Exploring a nanobody interface through substitutions

The target is a DUF1801 domain-containing protein, possibly just one domain of it: MPEPYRAMGERLHALIMGAALALQPALWYGMPAYRKDGAVVMFFRADEYMTFGLTEKANLALEEDAPHQLRPSSWFFNTLDEATEAALEAIVRRAAS

The starting nanobody, numbered sequentially like the target: DVQLVESGGGLVQPGGSLRLSCAASGRTSSDYIMGWFRQAPGKAREFVVAILWFGMAFDAVSLEGRFTISRDNAKNTVYLQINSLRPEDTAVYYCASADYRLGGEEIRAADFEYWGQGTLVTVSS

Predicted starting complex, target first:
Amino acid sequence: MPEPYRAMGERLHALIMGAALALQPALWYGMPAYRKDGAVVMFFRADEYMTFGLTEKANLALEEDAPHQLRPSSWFFNTLDEATEAALEAIVRRAAS
Amino acid sequence: DVQLVESGGGLVQPGGSLRLSCAASGRTSSDYIMGWFRQAPGKAREFVVAILWFGMAFDAVSLEGRFTISRDNAKNTVYLQINSLRPEDTAVYYCASADYRLGGEEIRAADFEYWGQGTLVTVSS
């Protein structure tokens, strides 16, 4: 696992478990993943960038007053700065609620 | 190239504990997942426990939490702590590692690229 993504994986896992203590860690399609009530709700993957994603089993963002039915579920980043951590923490709390 | 060397096997009494070690060398890109498998005589190789590069660990449910994996990144070593040993734990224990790969929802021996030679654990009856 190349740097900087090794350290980011450690930090992201700690962030998820700190924000959503009830989630159960799992391996899903070779990715670190997190289950709520037996269903995978979020995951991340390290490539040339970090991908954080939600499944349809998560509590997805409430934008259903939009003229469409799309719900955001994936984010991509190369650094895990304070602002990115704060935004991800909020996403994790909502997704796990 | 990756080389895995297990150690710590031996003869133990039922109810005892044992700590196995797996020292890795040459593996900067093959430490995505490391794990332990075991193979009893006449049986298929079975999954015991695995750990991802950031410390998330998974064990086989049938082992009732008696098997714990940990890693020491400074020593490039993973450990298997086996507690409350039973005669059915007698097997050759193998360390394995892999690069990042997509797999199914199960951890399978076929997903691992590098294997140690194994260390024998014998639990007396």

All structures and binding outcomes here are computational predictions, and none has been measured.

Problem: What happens to the starting nanobody, the first baseline, with T28K/I33S in CDR1?

Solution: The mutant is expected to be a weaker binder and is dropped. Binder Thr28 only grazes target Met1 and Arg6, as Ile33 does target Leu27, yet the mutant cannot be placed reliably. A lysine near Arg6 may be repelled, or serine may support the loop less well.

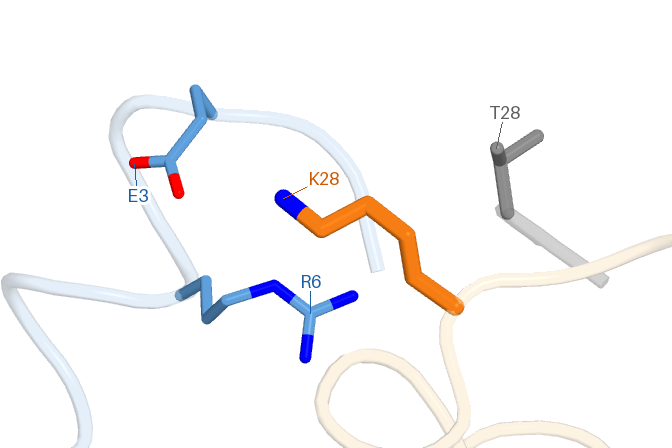
T28K overlaid on the baseline pose near target Glu3 and Arg6, with the old side chain gray, the new one orange and target residues blue. Throughout, dashed lines are the polar contacts of just the one model drawn; only those that persist from model to model count as bonds in the text.

Problem: How does L52S/G104A, spanning CDR2 and CDR3, fare?

Solution: A weaker binder is expected, so the baseline stays. Binder Leu52 rests against target Leu27 and Pro32, while Gly104 skims target Tyr29 and Gly30. The mutant's position is uncertain, perhaps because a small, polar serine covers that hydrophobic patch poorly, though the alanine may also matter.

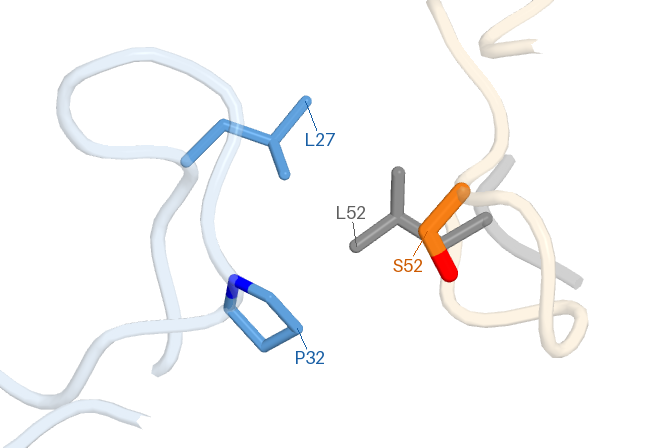
L52S beside target Leu27 and Pro32.

Problem: What about W53L/R101T, in the same two loops?

Solution: This too is expected to be a weaker binder and is discarded. Binder Trp53 touches target Met1, Arg6, Pro32 and Phe44 and hydrogen-bonds to the Arg6 backbone, whereas Arg101 hardly meets the target. Leucine cannot make that side-chain bond, but no dependable model of the mutant shows what is lost.

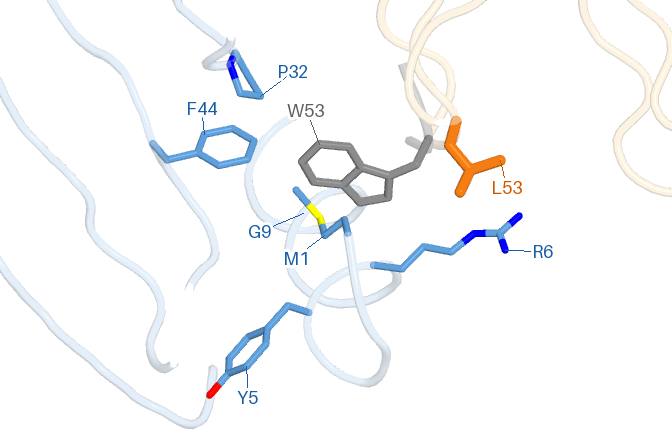
W53L among target Met1, Arg6, Pro32 and Phe44.

Problem: How does W53Y/G104E compare with the baseline?

Solution: The expectation is a weaker binder, and neither substitution is kept. Tyrosine preserves an aromatic ring at binder position 53, while glutamate adds bulk and charge where glycine lay close to target Tyr29 and Gly30. No convincing binding arrangement emerges, and either change could be responsible.

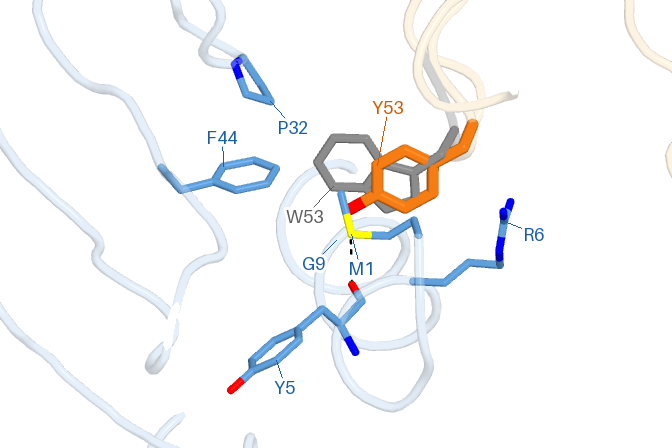
W53Y among target Met1, Arg6, Pro32 and Phe44.

Problem: What follows from Y100W/E105Q in CDR3?

Solution: The mutant is expected to be a weaker binder and is set aside. Binder Tyr100 leans on target Met31 and Arg45, and Glu105 contacts and hydrogen-bonds to target Trp28. The substitutions enlarge a ring and remove a charge, but the resulting complex is too uncertain to interpret.

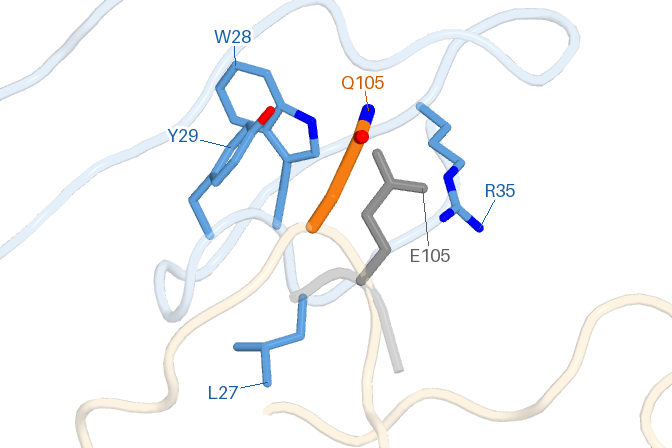
E105Q near target Leu27, Trp28, Tyr29 and Arg35.

Problem: What does M56F/I107V, in CDR2 and CDR3, do?

Solution: It is expected to give a stronger binder and becomes the baseline. Binder Phe56 retains methionine's contacts with target His13, Pro25 and Tyr34 and adds Ala26 and Pro32. Val107, like isoleucine, meets target Leu27. A flat ring plausibly fills the largely nonpolar site better, although the substitutions are not tested separately. Elsewhere, binder Ser30 gains a hydrogen bond to target Arg6, and binder Phe58 and Tyr100 reach target Pro25 and Leu27, respectively. Binder Tyr32 releases target Met1 and Gly30, and Leu52 leaves target Leu27.

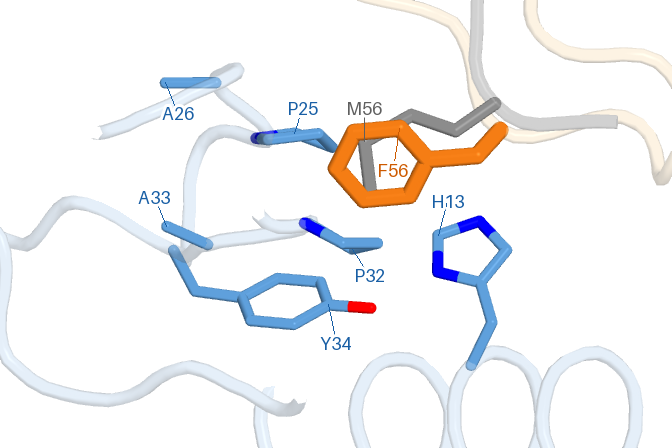
M56F among target His13, Pro25, Ala26, Pro32 and Tyr34.

Problem: What is the effect of F56W/G103D, in CDR2 and CDR3?

Solution: Expected binding is about the same, so the baseline stands. Binder Trp56 keeps target His13, Pro25 and Ala26 but loses Pro32 and Tyr34. Asp103, like glycine, only brushes target Tyr29 and Gly30. The nanobody shifts, recovering the earlier contacts of its Tyr32 and Leu52 while losing others, including its Ser30 hydrogen bond. These exchanges may cancel out.

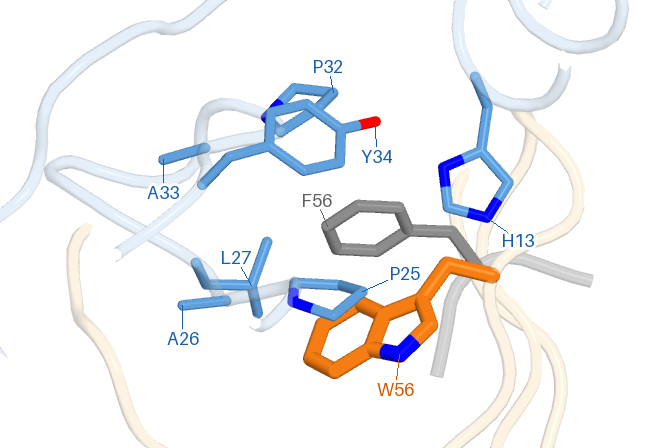
F56W with target His13, Pro25, Ala26, Pro32 and Tyr34.

Problem: And F56I on its own?

Solution: A much weaker binder is expected, and Phe56 stays. The ring's contacts around target His13, Pro25 and Tyr34 give way to a complex that cannot be modelled with confidence. Hydrophobicity alone seems insufficient: short, branched isoleucine probably lacks the reach of methionine or the aromatic rings.

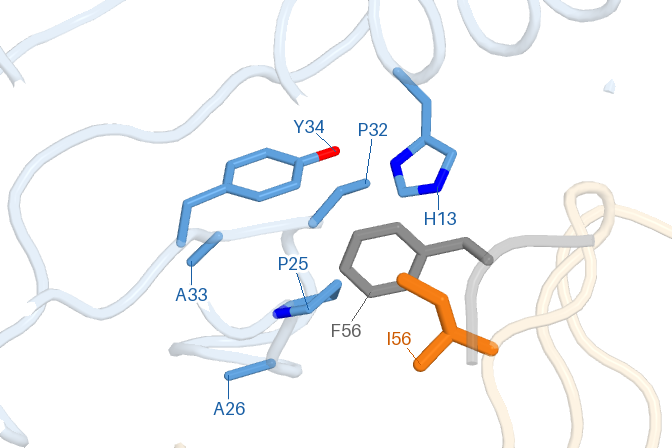
F56I with target His13, Pro25, Pro32 and Tyr34.

Problem: How does G55A/F58Y, within CDR2, turn out?

Solution: It is expected to be a far weaker binder and is dropped. Binder Gly55 grazes target His13, and Phe58 lies along target Pro25, Ala26 and Leu27. The mutant has no reliable placement. The added methyl might strain the loop, or the hydroxyl might suit this nonpolar surface poorly.

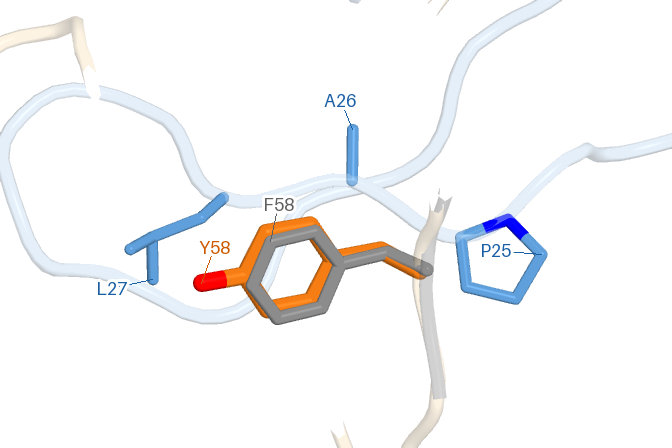
F58Y beside target Pro25, Ala26 and Leu27.

Problem: What comes of T28I/W53Y, in CDR1 and CDR2?

Solution: This mutant is expected to be a stronger binder, and both substitutions carry forward. Binder position 28 makes no lasting contact before or after. Tyr53 keeps tryptophan's contact with target Arg6 but gives up Met1, which binder Phe54 now touches. The backbones of binder Leu102 and Glu105 gain hydrogen bonds to target Gly30 and Arg35, respectively, while Tyr100 loses target Leu27 and Gly30. The smaller ring may let the loops resettle. W53Y appeared earlier with another partner and baseline, so a paired result need not be a verdict on either substitution.

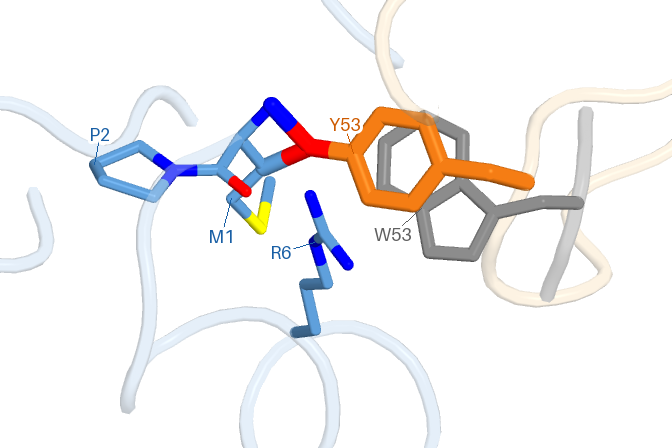
W53Y near target Met1, Pro2 and Arg6.

Problem: What does G103M alone do in CDR3?

Solution: A stronger binder is expected, making this the new baseline. Glycine scarcely reached target Tyr29, but Met103 lies against target Leu27 and forms a backbone-to-backbone hydrogen bond with Gly30, taking over both roles from binder Leu102. Binder Tyr100 gains contact with the same two residues, while Glu105 stops resting on target Trp28. The flexible, nonpolar side chain probably helps bury Leu27.

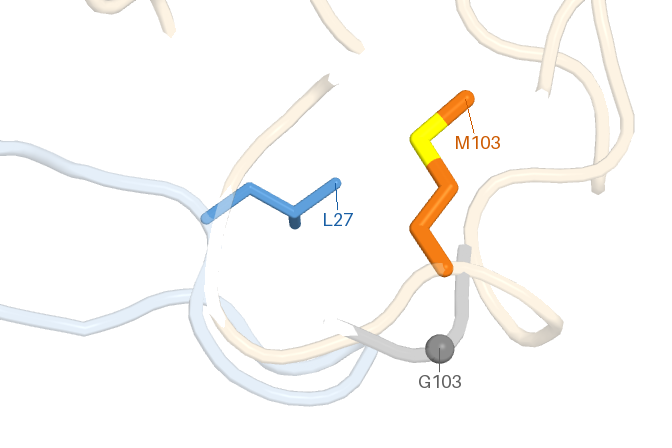
G103M beside target Leu27.

Problem: How does Y53W/E105N, in CDR2 and CDR3, compare?

Solution: The mutant is expected to be a much weaker binder and is not kept. Binder Trp53 touches target Met1 as well as Arg6, and Asn105 adds a hydrogen bond to the existing contact with target Tyr29. Binder Val107, however, loses target Leu27. These contacts do not readily explain so large a drop.

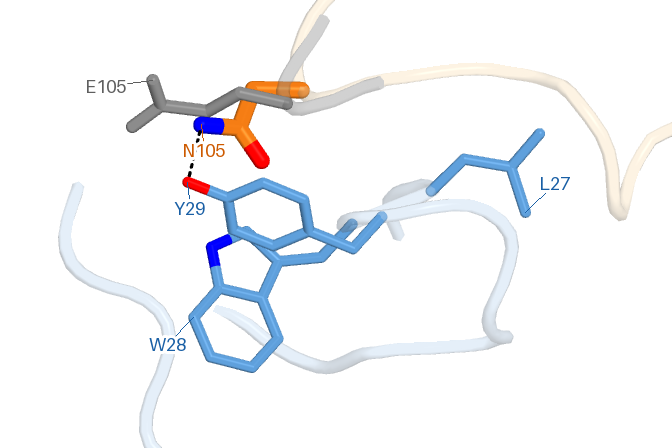
E105N near target Leu27, Trp28 and Tyr29.

Problem: What happens with F58L/R101E, in CDR2 and CDR3?

Solution: A far weaker binder is expected, leaving the baseline unchanged. Binder Leu58 still meets target Pro25, Ala26 and Leu27, and Glu101 remains marginal, skimming target Arg45 as well as Gly30. Binder Glu105 moves from target Tyr29 to Trp28, Gly104 loses its backbone bond to target Tyr29, and Val107 leaves target Leu27. Reversing the charge may disturb CDR3, or leucine may cover less surface than the ring.

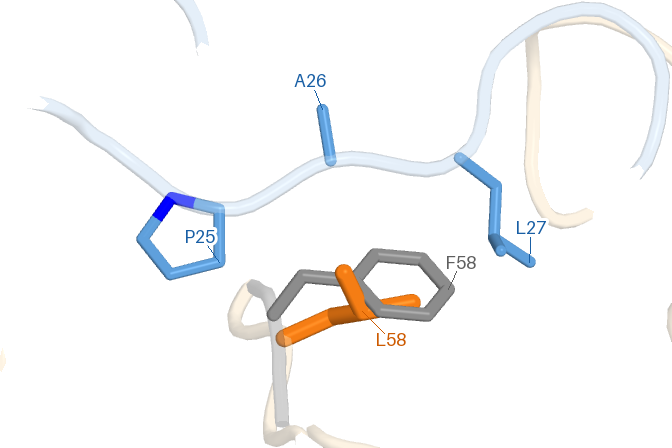
F58L beside target Pro25, Ala26 and Leu27.

Problem: What if E105I/E106L replaces two CDR3 acids with hydrophobic residues?

Solution: The result is expected to be a weaker binder, so both glutamates stay. Binder Ile105 still touches target Tyr29, but position 106 loses its faint contact with target Arg35, and Val107 parts from target Leu27. Removing negative charge near Arg35 may contribute.

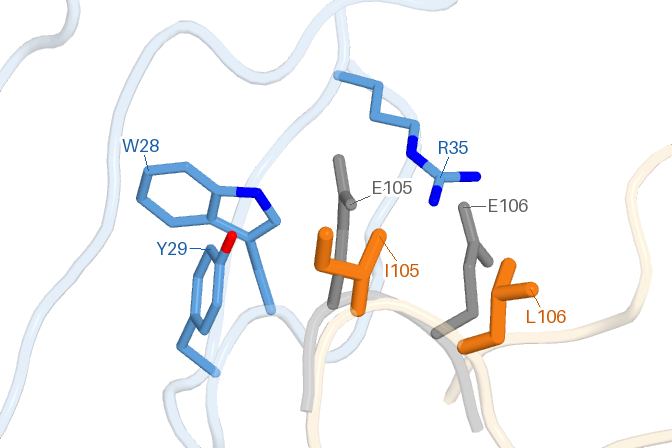
E105I/E106L near target Trp28, Tyr29 and Arg35.

Problem: Where does I33V/E105M, in CDR1 and CDR3, lead?

Solution: It is expected to be a weaker binder and is discarded. Binder Val33 lacks isoleucine's light touch on target Leu27. Met105 exchanges target Tyr29 for Trp28, Arg35 and a backbone bond with Leu27. Those gains may not repay the lost links from binder Gly104 to target Tyr29 and from binder Val107 to target Leu27.

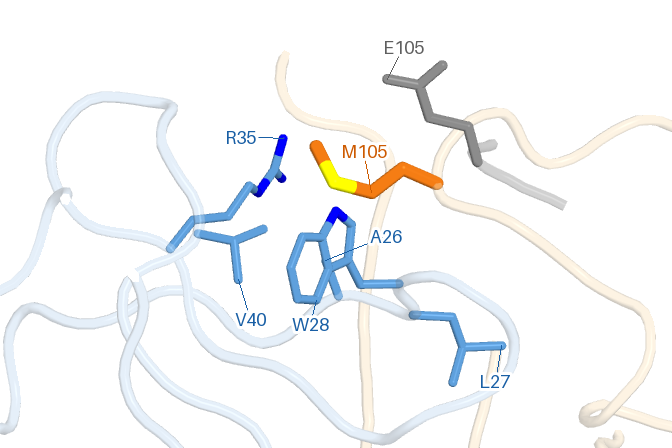
E105M near target Leu27, Trp28 and Arg35, with the old binder overlaid on the new pose.

Problem: How does the CDR2 pair Y53F/F54V fare?

Solution: A weaker binder is expected, and the baseline holds. Binder Phe54 spans target Met1, Arg6, Gly9, Glu10 and Phe44, whereas valine makes no consistent contact. Binder residue 53 moves from target Arg6 to Glu10 and His13, and the Gly55 backbone bonds to target His13. Losing the broad Phe54 surface is the likely cost, though it is not isolated.

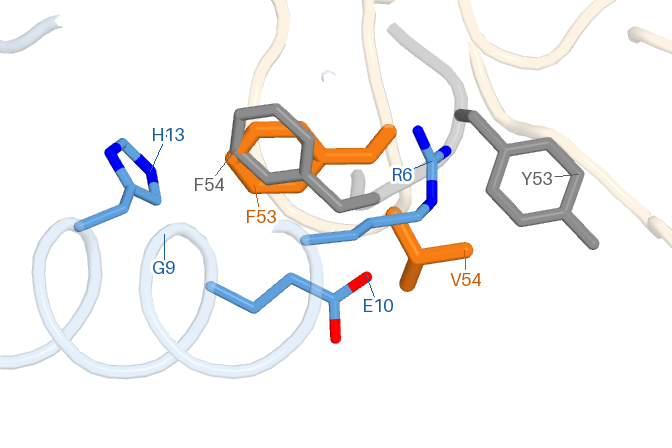
Y53F/F54V near target Arg6, Gly9, Glu10 and His13, with the old binder overlaid on the new pose.

Problem: What does Y53I do by itself?

Solution: The mutant is expected to be a comparable binder, and tyrosine is retained. Isoleucine rests against target Arg6 as tyrosine does, suggesting that this contact needs neither a ring nor a hydroxyl.

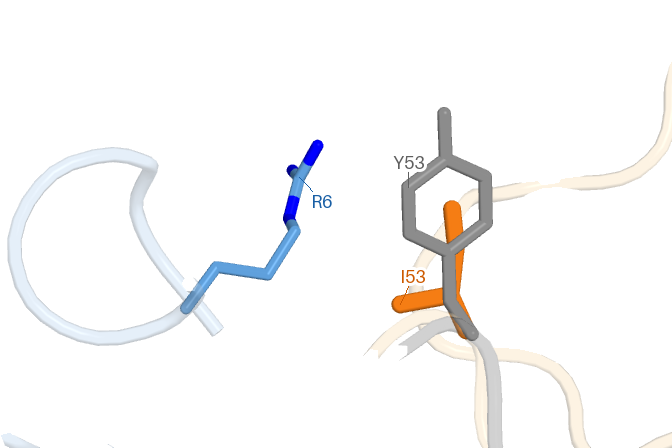
Y53I beside target Arg6.

Problem: What is the outcome of Y53G/E105Q?

Solution: Expected binding changes little, and the baseline stays. Binder Gly53 only grazes target Arg6, but Phe54 gains target Pro32, and Gln105 keeps the contact with target Tyr29 while adding a hydrogen bond. Either these gains compensate, or the side chain at 53 contributes little here.

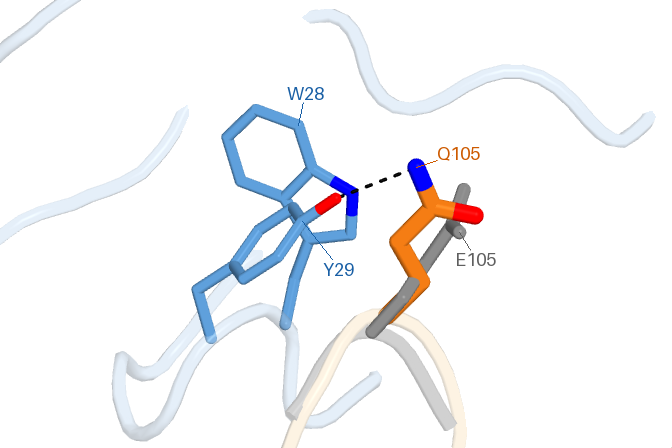
E105Q beside target Trp28 and Tyr29.

The best design overall carries T28I/W53Y/M56F/G103M/I107V and is expected to be a much stronger binder than the start, with moderate confidence in its modelled interface: DVQLVESGGGLVQPGGSLRLSCAASGRISSDYIMGWFRQAPGKAREFVVAILYFGFAFDAVSLEGRFTISRDNAKNTVYLQINSLRPEDTAVYYCASADYRLMGEEVRAADFEYWGQGTLVTVSS

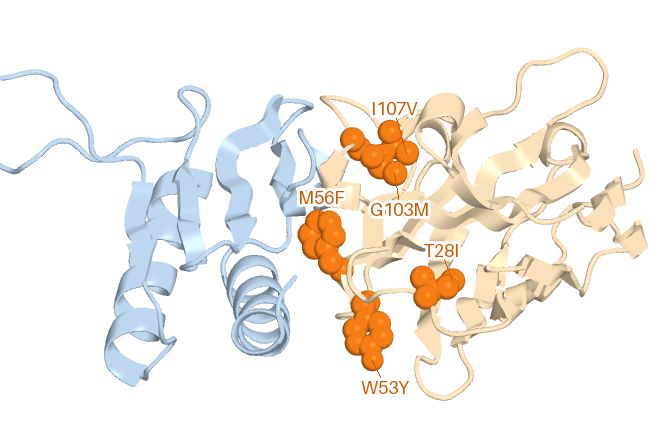
The final complex, with the target pale blue, the binder pale orange and side chains that differ from the start as orange spheres.

The predictions favor an aromatic CDR2: binder Phe54 against the target helix around Arg6, Gly9 and Glu10, Phe56 among target His13, Pro25, Pro32 and Tyr34, and Phe58 along the target strand from Pro25 to Leu27. In CDR3 they favor Tyr100 and the nonpolar Met103 and Val107 around target Leu27, with backbone hydrogen bonds from binder positions 103 and 104 to target Gly30 and Tyr29. The binder's polar Ser30 and Asp31 add hydrogen bonds to target Arg6 and the Met1 backbone. In this setting, binder position 53 tolerates smaller residues, and 105 appears suited to glutamate or glutamine.

The predictions argue against isoleucine at binder position 56 and, less certainly because the substitutions come in pairs, against shrinking Phe54, replacing Phe58 or making position 105 hydrophobic. They also disfavor changes that draw binder Val107 away from target Leu27, even when new contacts appear elsewhere.